Designing a nanobody against nitrogen regulatory protein P-II

This site poses a problem of mixed chemistry. Its largely helical surface sets lysines and acidic residues right beside leucines and tyrosines, so a binder has to cover greasy patches while accommodating the charges around them. The target is nitrogen regulatory protein P-II from Erythrobacteraceae, and the binder is a 118-residue nanobody. All structures and binding effects here come from computation rather than measurement.

Target sequence: MAKPATTVTIIAERLLQAKIFKLLDETGASGYTVVEGSGKGHNLIRTHERPSIVRDFDIVRIEFVMSDGEHAREIAQQIADTYFKDYSGIITISPVEVLRPELF

Starting nanobody: QVQLVQSGGGLVQAGGSLRLSCAASVRISSIPIMGWYRQAPGKQRELVADIDTDDNTLYADSGKGRFTISRDNAKNTVYLQMNRLKPEDTAVYYCHAFGLRRTLPSAWGQGTQVTVSS

Backbone model:
């Protein structure tokens, strides 16, 4: 049976990865995934189908899922408020349904 | 609920040094990241440096090589050592404690003026 949850996706400069991991580890979240990527500019998500021609290590995508959507939003907001004035980044927050909720 | 009390700062000649201190009302070993920000007149607040509980540091380019962040768990205090100060470093410096748990939210210190004269 599917259960409601919230996905938070963080696209940020790679130099922030260790700090974001440290903060996520403190939340007690069950886990997060990381995809390293390459890109150009400050709003790579807005470029849609624009292929990256630079294989580099400037950005990282970090995703996590939480059943407590209010807490997920607070975590996302605090990360953005702390780092995204000084570094490039964007966070998206999406409602989802989870098919394997016992893994949370 | 976390209170941060700053000390240090003041007026210094270019090329001089200052050490800023920030004492926390809770054990800093429970605060995942602490750091220093600064705000010059007419500019937005910007990160200077931060440090986590594993002593991993992050430095902004403006102070890299001149500034050192450190922490002392026994004194419950985070420090910013600023060497070879330039007039461009003139700003109000703020201590920050980052928290993501509802029982330990983020907090800011009161601010400390640093003025570097030519």
């Amino acid at each position: 049976m599917a259960k409601p949850a919230t996905t938070v996706t963080i696209i940020a400069e790679r130099l922030l990865q260790a700090k974001i991991f440290k903060l996520l580890d403190e939340t007690g979240a069950s886990g997060y995934t990381v995809v390293e990527g390459s890109g150009k500019g400050h709003n790579l998500i807005r470029t849609h189908e624009r292929p990256s021609i630079v294989r580099d290590f400037d950005i990282v995508r970090i995703e996590f899922v939480m059943s407590d959507g209010e807490h997920a939003r607070e975590i996302a907001q605090q990360i953005a408020d702390t780092y995204f004035k000084d570094y490039s980044g964007i966070i998206t927050i999406s409602p989802v349904e989870v098919l394997r909720p016992e893994l949370f | 609920q976390v209170q941060l009390v700053q000390s240090g700062g003041g007026l210094v000649q270019a090329g001089g040094s200052l050490r800023l201190s920030c004492a926390a009302s809770v054990r800093i070993s429970s605060i995942p990241i602490m750091g220093w920000y600064r705000q010059a007149p007419g500019k937005q607040r910007e990160l200077v440096a931060d440090i986590d509980t594993d002593d991993n540091t992050l430095y902004a380019d403006s102070g890299k090589g001149r500034f050192t962040i450190s922490r002392d768990n026994a004194k419950n205090t985070v420090y910013l050592q600023m060497n070879r100060l330039k007039p461009e470093d003139t700003a109000v410096y703020y201590c920050h404690a980052f928290g993501l748990r509802r029982t330990l939210p983020s907090a800011w210190g009161q601010g400390t003026q640093v003025t570097v004269s030519s």

Residues are numbered sequentially along each chain, without an antibody numbering scheme. Every mutation is in the binder, and each mutant is made from the best design so far and compared with it.

1. What is the predicted net effect of D50→H/R102→K on binding? Result: A net loss, with no reliable pose. D50 in CDR2 forms a salt bridge with target K19 and a hydrogen bond with target Y83, while R102 in CDR3 only grazes target D68 and H71. Histidine removes the negative charge facing K19, a plausible cause, though the two mutations are not separated. The starting design stays.

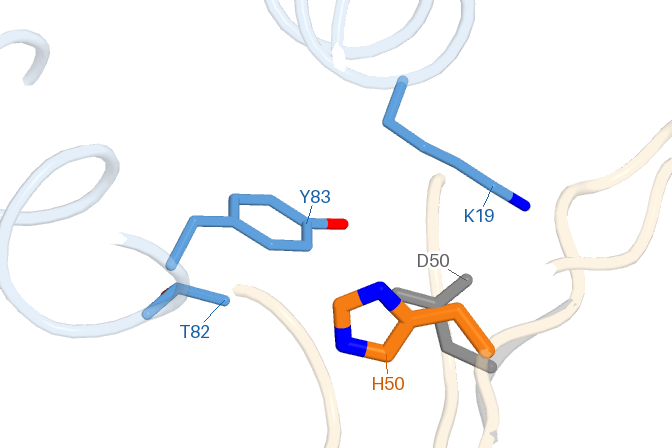
D50→H laid onto the earlier design's pose near target K19, T82 and Y83, with the old side chain gray, the new one orange and target residues blue. These views use one predicted model apiece and draw its polar contacts as dashes; the text follows the consensus of the predictions, so the two can differ.

2. How does N56→L/T57→S compare with the best design so far in predicted affinity? Result: It matches closely. CDR2 position 56 hydrogen-bonds to target K19 through the backbone, which leucine does just as asparagine does. Position 57 barely reaches K19 with either side chain. The change is not kept.

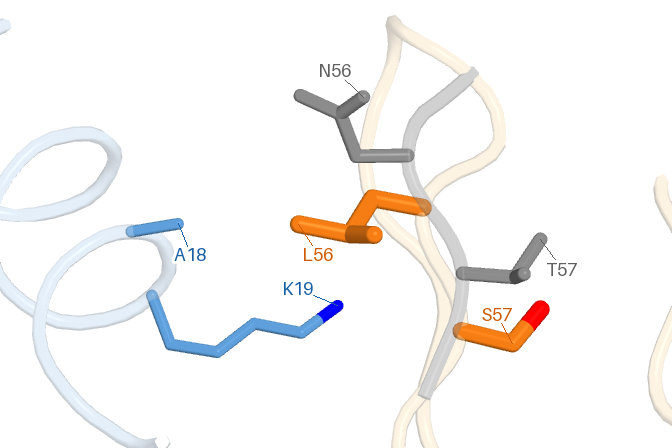
N56→L/T57→S beside target A18 and K19.

3. Does S30→R/G99→S leave predicted binding better or worse? Result: Far better. Position 30 in CDR1 has no lasting target contact before or after. In CDR3, G99 only brushes target Q78, whereas S99 hydrogen-bonds to target E26, and binder L100 gains packing on target I79. The binder gives up the D52 salt bridge to K19, the R101 side-chain bond to the E26 backbone and the S106 bond to Q78. Serine may seat the loop better, but neither mutation is tested alone. Both are carried forward.

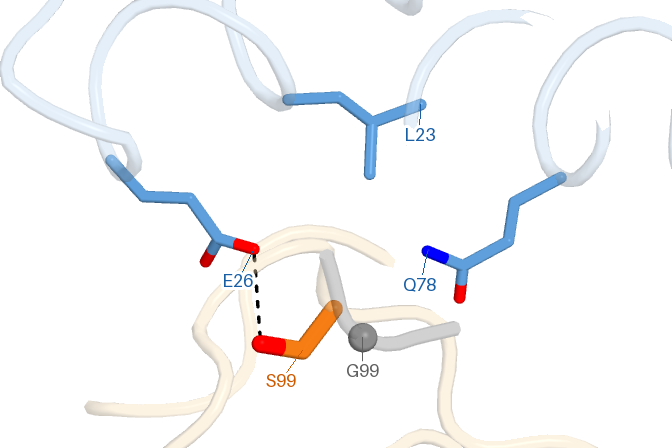
G99→S with target L23, E26 and Q78.

4. What happens to predicted binding in the R101→K mutant? Result: It likely stays put. R101 in CDR3 rests against target E26 and hydrogen-bonds to it through the backbone. Lysine loses that bond but keeps the packing, suggesting that either long, positive side chain suits this acidic neighbour. R101 stays.

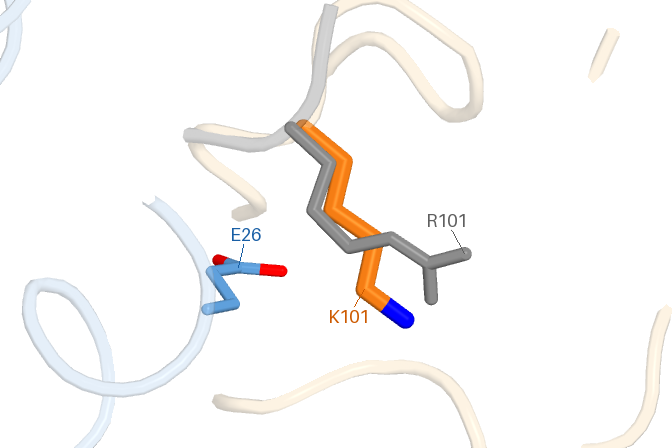
R101→K next to target E26.

5. Is Y59→F predicted to be a stronger binder or a weaker one? Result: Neither; it comes out equivalent. This CDR2 ring hardly meets target Y87 with or without its hydroxyl, so there seems little to lose. Binder D50 picks up packing on target K19 without evident benefit. Y59 stays.

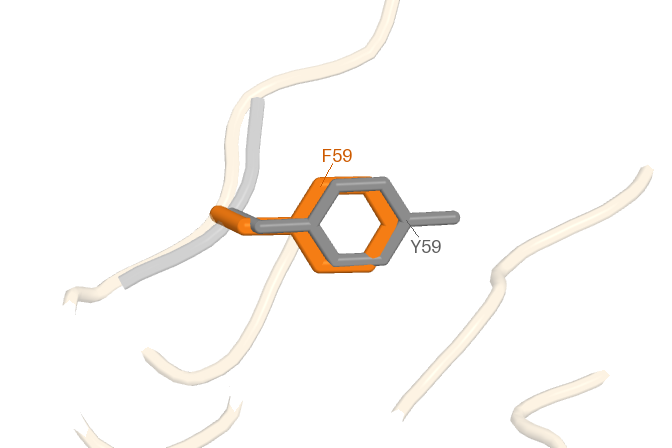
Y59→F, with no target residue close enough to be drawn.

6. Is predicted binding preserved, improved or reduced following I33→L/L58→A? Result: Greatly reduced. In CDR1, L33 packs against target K19 and L23 as I33 does. In CDR2, however, alanine cannot reach target L15 and Y87, which L58 covers, and it only grazes K19. Binder D50 and N56 lose hydrogen bonds to Y83 and K19, although L100 and R101 gain others to H71 and E26. Uncovering the hydrophobic patch is the likelier cause, but I33→L may contribute. Neither is kept.

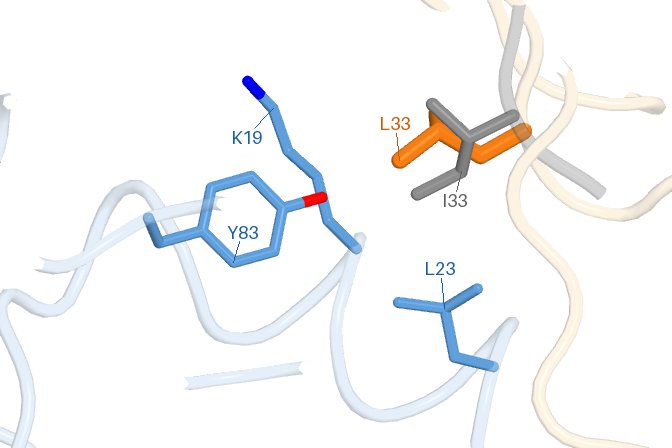
I33→L among target K19, L23 and Y83.

7. What net effect is P32→L expected to have on binding? Result: A large loss. P32 in CDR1 nestles against target K22, L23 and E26, and the leucine mutant has no dependable pose. Leucine is hydrophobic too, so proline's compact shape or its restraint on the backbone is probably what matters. P32 stays.

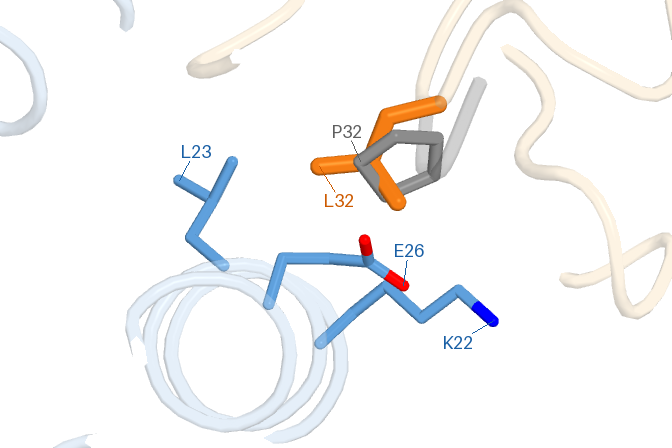
P32→L facing target K22, L23 and E26.

8. How does the modelled affinity of I33→K/D52→S compare with that of the best design so far? Result: It falls far short, and the mutant cannot be placed with confidence. I33 in CDR1 lies on target K19 and L23, and D52 in CDR2 on target K19 and K22. The pair adds a positive charge and removes a negative one beside these lysines, and either could be harmful. Both are dropped.

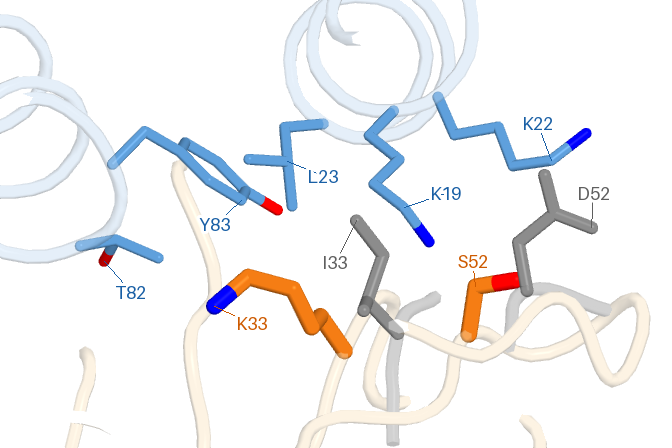
I33→K/D52→S with target K19, K22, L23, T82 and Y83.

9. Is binding predicted to be better or worse with L58→F? Result: Better. Phenylalanine keeps this CDR2 position's packing on target L15 and Y87 and extends it to K19. The broad ring probably covers the patch more fully than leucine. Binder D50 and N56 lose their hydrogen bonds to Y83 and K19, while framework R45 gains one to the backbone of target D81 and approaches the similarly charged K85. F58 is carried forward.

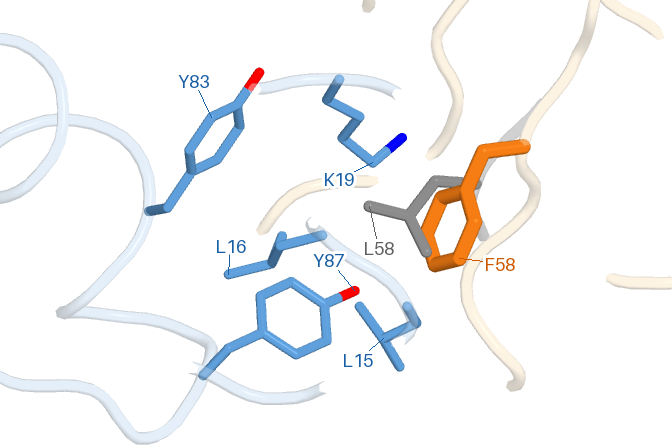
L58→F amid target L15, L16, K19, Y83 and Y87.

10. What does L100→I do to computed binding? Result: Likely nothing much. L100 in CDR3 sits among target L23, T27, I75, Q78 and I79. Isoleucine trades packing on Q78 and I79 for L24 and E26, keeps the backbone hydrogen bond to E26 and adds one to H71. Binder S99 also gains a backbone bond to Q78. This largely hydrophobic pocket appears to accept either shape, and L100 stays.

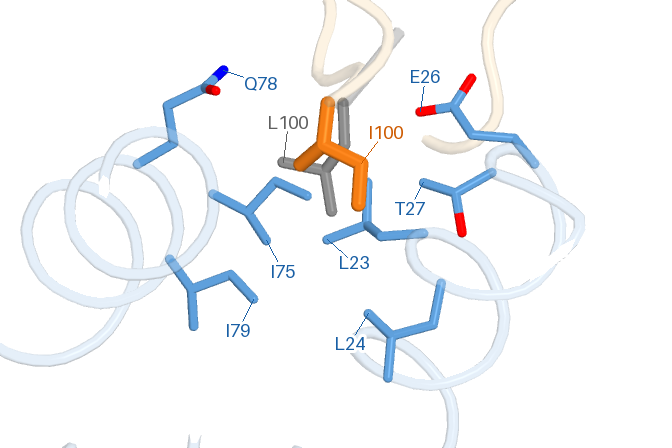
L100→I with target L23, L24, E26, T27, I75, Q78 and I79.

11. Which better describes R102→I in the prediction, a stronger binder or a weaker one? Result: A much weaker one, with no trustworthy pose. In the best design so far, R102 in CDR3 forms salt bridges with target D68 and E74 and leans on H71. Isoleucine has neither the charge nor the reach for this acidic patch, which probably explains the loss. R102 stays.

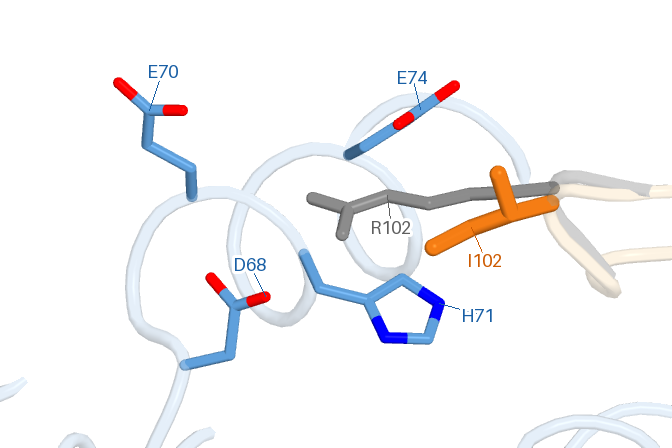
R102→I near target D68, E70, H71 and E74.

12. Does the prediction show binding preserved, improved or reduced after T53→S? Result: Preserved. T53 in CDR2 hydrogen-bonds to target K22, which serine barely touches. That bond seems dispensable, perhaps because binder D54 also pairs with K22. T53 stays.

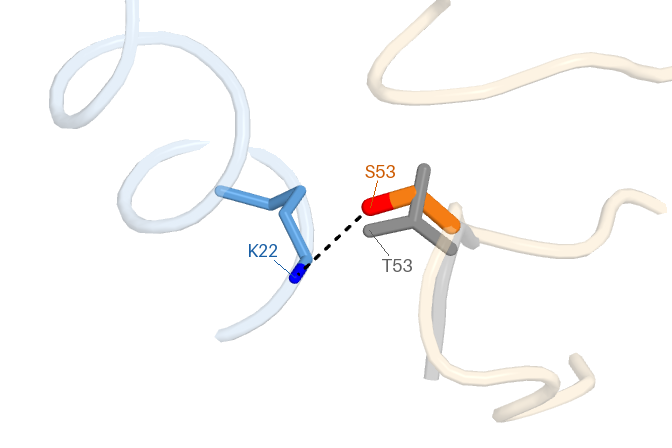
T53→S beside target K22.

13. What is the computed net effect of P32→R/F58→L? Result: A large loss in binding. In CDR1, R32 gains a salt bridge with target E26 but gives up proline's packing on L23. In CDR2, L58 loses the ring's contact with target K19. Binder D50 and N56 regain their hydrogen bonds, while R45 and T53 lose theirs. Undoing mutant 9 should cost something, but the larger drop suggests that replacing proline hurts too, despite the new salt bridge. Neither mutation is kept.

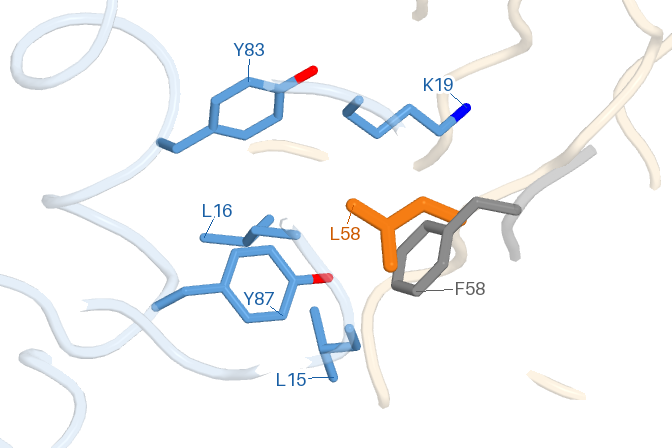
F58→L with target L15, L16, K19, Y83 and Y87.

14. How does F58→L/S99→T measure up to the best design so far in expected affinity? Result: It falls short. L58 again lacks the packing on target K19. In CDR3, T99 loses serine's hydrogen bond to target E26 and only skims L23, E26 and Q78. Binder L47, D50 and D52 gain contacts, and R45 loses its bond to D81. Removing the phenylalanine could account for the decline by itself, so the cost of threonine is uncertain. Both are dropped.

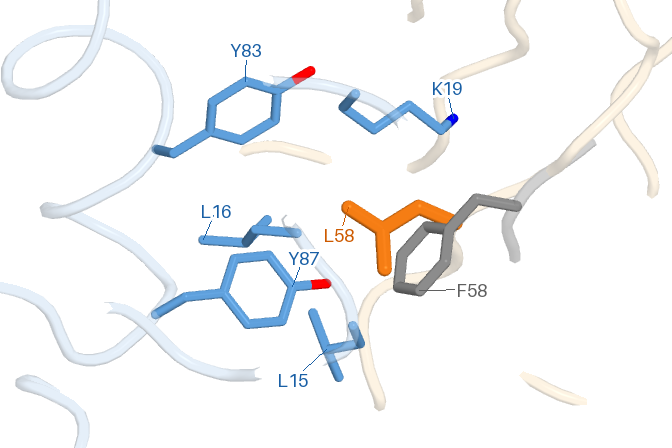
F58→L near target L15, K19, Y83 and Y87.

15. Does D52→Y leave the binder better or worse at binding in the model? Result: Far worse, and no convincing pose emerges. D52 in CDR2 lies against target K22, without a salt bridge at this stage. Tyrosine may be too bulky, or the negative charge may matter near the target's lysines even when unpaired. D52 stays.

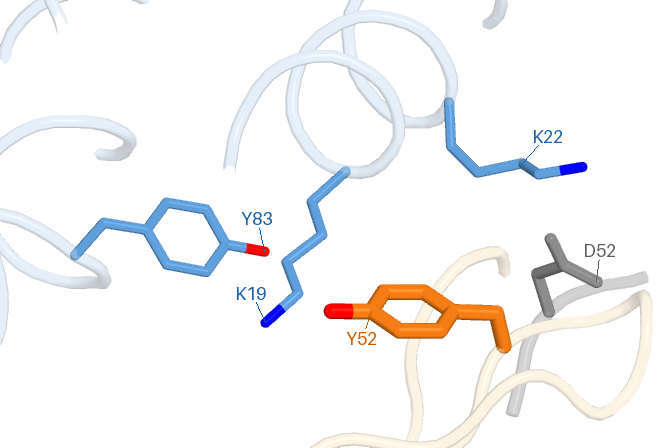
D52→Y facing target K19, K22 and Y83.

16. What is expected to happen to binding with H96→L/S99→D? Result: It likely drops sharply, and the pose becomes uncertain. Both positions are in CDR3, where H96 scarcely touches target T82 and S99 hydrogen-bonds to target E26. Aspartate would put a negative charge against that glutamate, though losing H96 could also disturb the loop. Neither is kept.

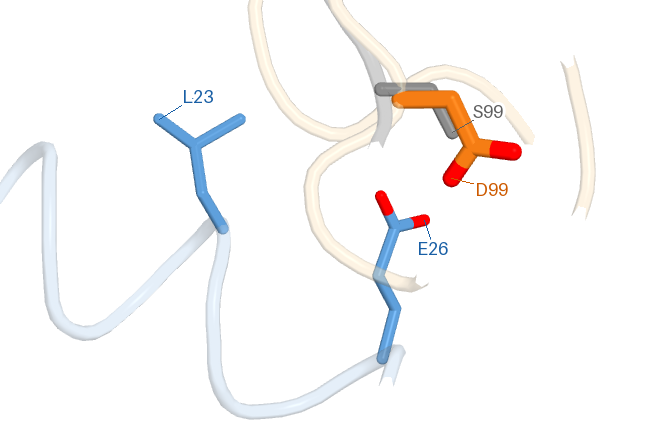
S99→D laid onto the earlier design's pose, with target L23 and E26.

17. Is I33→R/D50→Q modelled as a stronger or a weaker binder? Result: A far weaker one, lacking a reliable pose. I33 in CDR1 packs against target K19, K22 and L23, and D50 in CDR2 forms a salt bridge with K19. Arginine brings like charge to those lysines while glutamine removes an opposite one, and either may be responsible. Both are dropped.

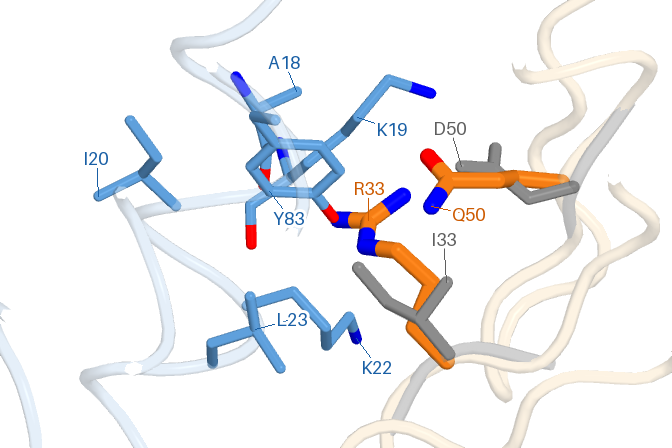
I33→R/D50→Q laid onto the earlier design's pose, with target K19, K22, L23 and Y83.

18. Is computed binding preserved, improved or reduced following D50→N/S106→R? Result: Greatly reduced, with no dependable pose. Asparagine keeps roughly the shape of D50 in CDR2 but lacks the charge for its salt bridge with target K19. S106 in CDR3 only brushes target Q78, though a bulky arginine there could interfere. Every mutant without D50 fares worse, which points to that charge, but each also carries a second mutation. Neither change is kept.

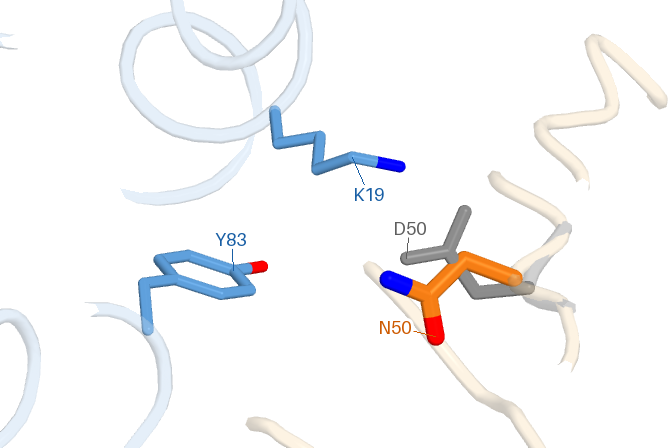
D50→N laid onto the earlier design's pose, with target K19 and Y83.

The best design overall is mutant 9, which differs from the start by S30→R/L58→F/G99→S. It is predicted to bind far better than the starting nanobody, and its modelled interface is moderately confident.

Final nanobody: QVQLVQSGGGLVQAGGSLRLSCAASVRISRIPIMGWYRQAPGKQRELVADIDTDDNTFYADSGKGRFTISRDNAKNTVYLQMNRLKPEDTAVYYCHAFSLRRTLPSAWGQGTQVTVSS

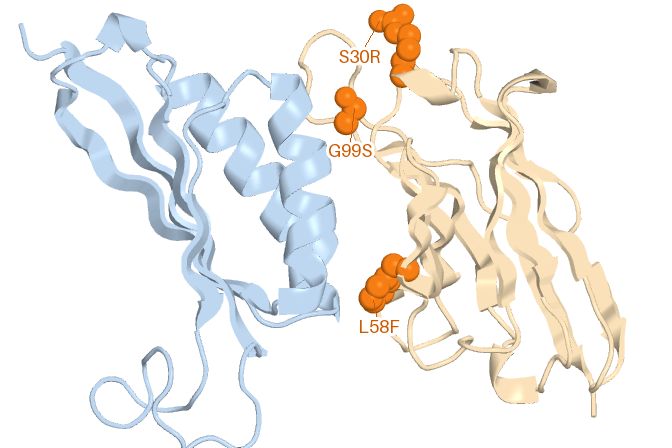
The whole final complex, with the target pale blue, the binder pale orange and the side chains that differ from the start as orange spheres.

What does this target want from a binder? The predictions favor hydrophobic cover in the middle of the site. That means phenylalanine at binder position 58 over target L15, K19 and Y87, proline at 32 and a nonpolar residue such as isoleucine at 33 against K22 and L23, and leucine or isoleucine at 100 between L23, T27 and I75. Binder F98 also packs on L23, Q78, T82 and Y83, but is never varied.

Around this core, the predictions favor matched charges: binder D50 and D52 toward target K19 and K22, joined by the untested D54, and binder R102 toward target D68 and E74. Serine at 99 offers a hydrogen bond to target E26, though its benefit is not separated from that of R30. Binder positions 53, 56, 57, 59 and 101 tolerate the substitutions tried.

The predictions argue most directly against replacing P32, putting tyrosine at 52 or making 102 hydrophobic. With less certainty, because the evidence comes from paired mutations, they also disfavor alanine at 58, a positive charge at 33, a negative charge at 99 and loss of the acid at 50.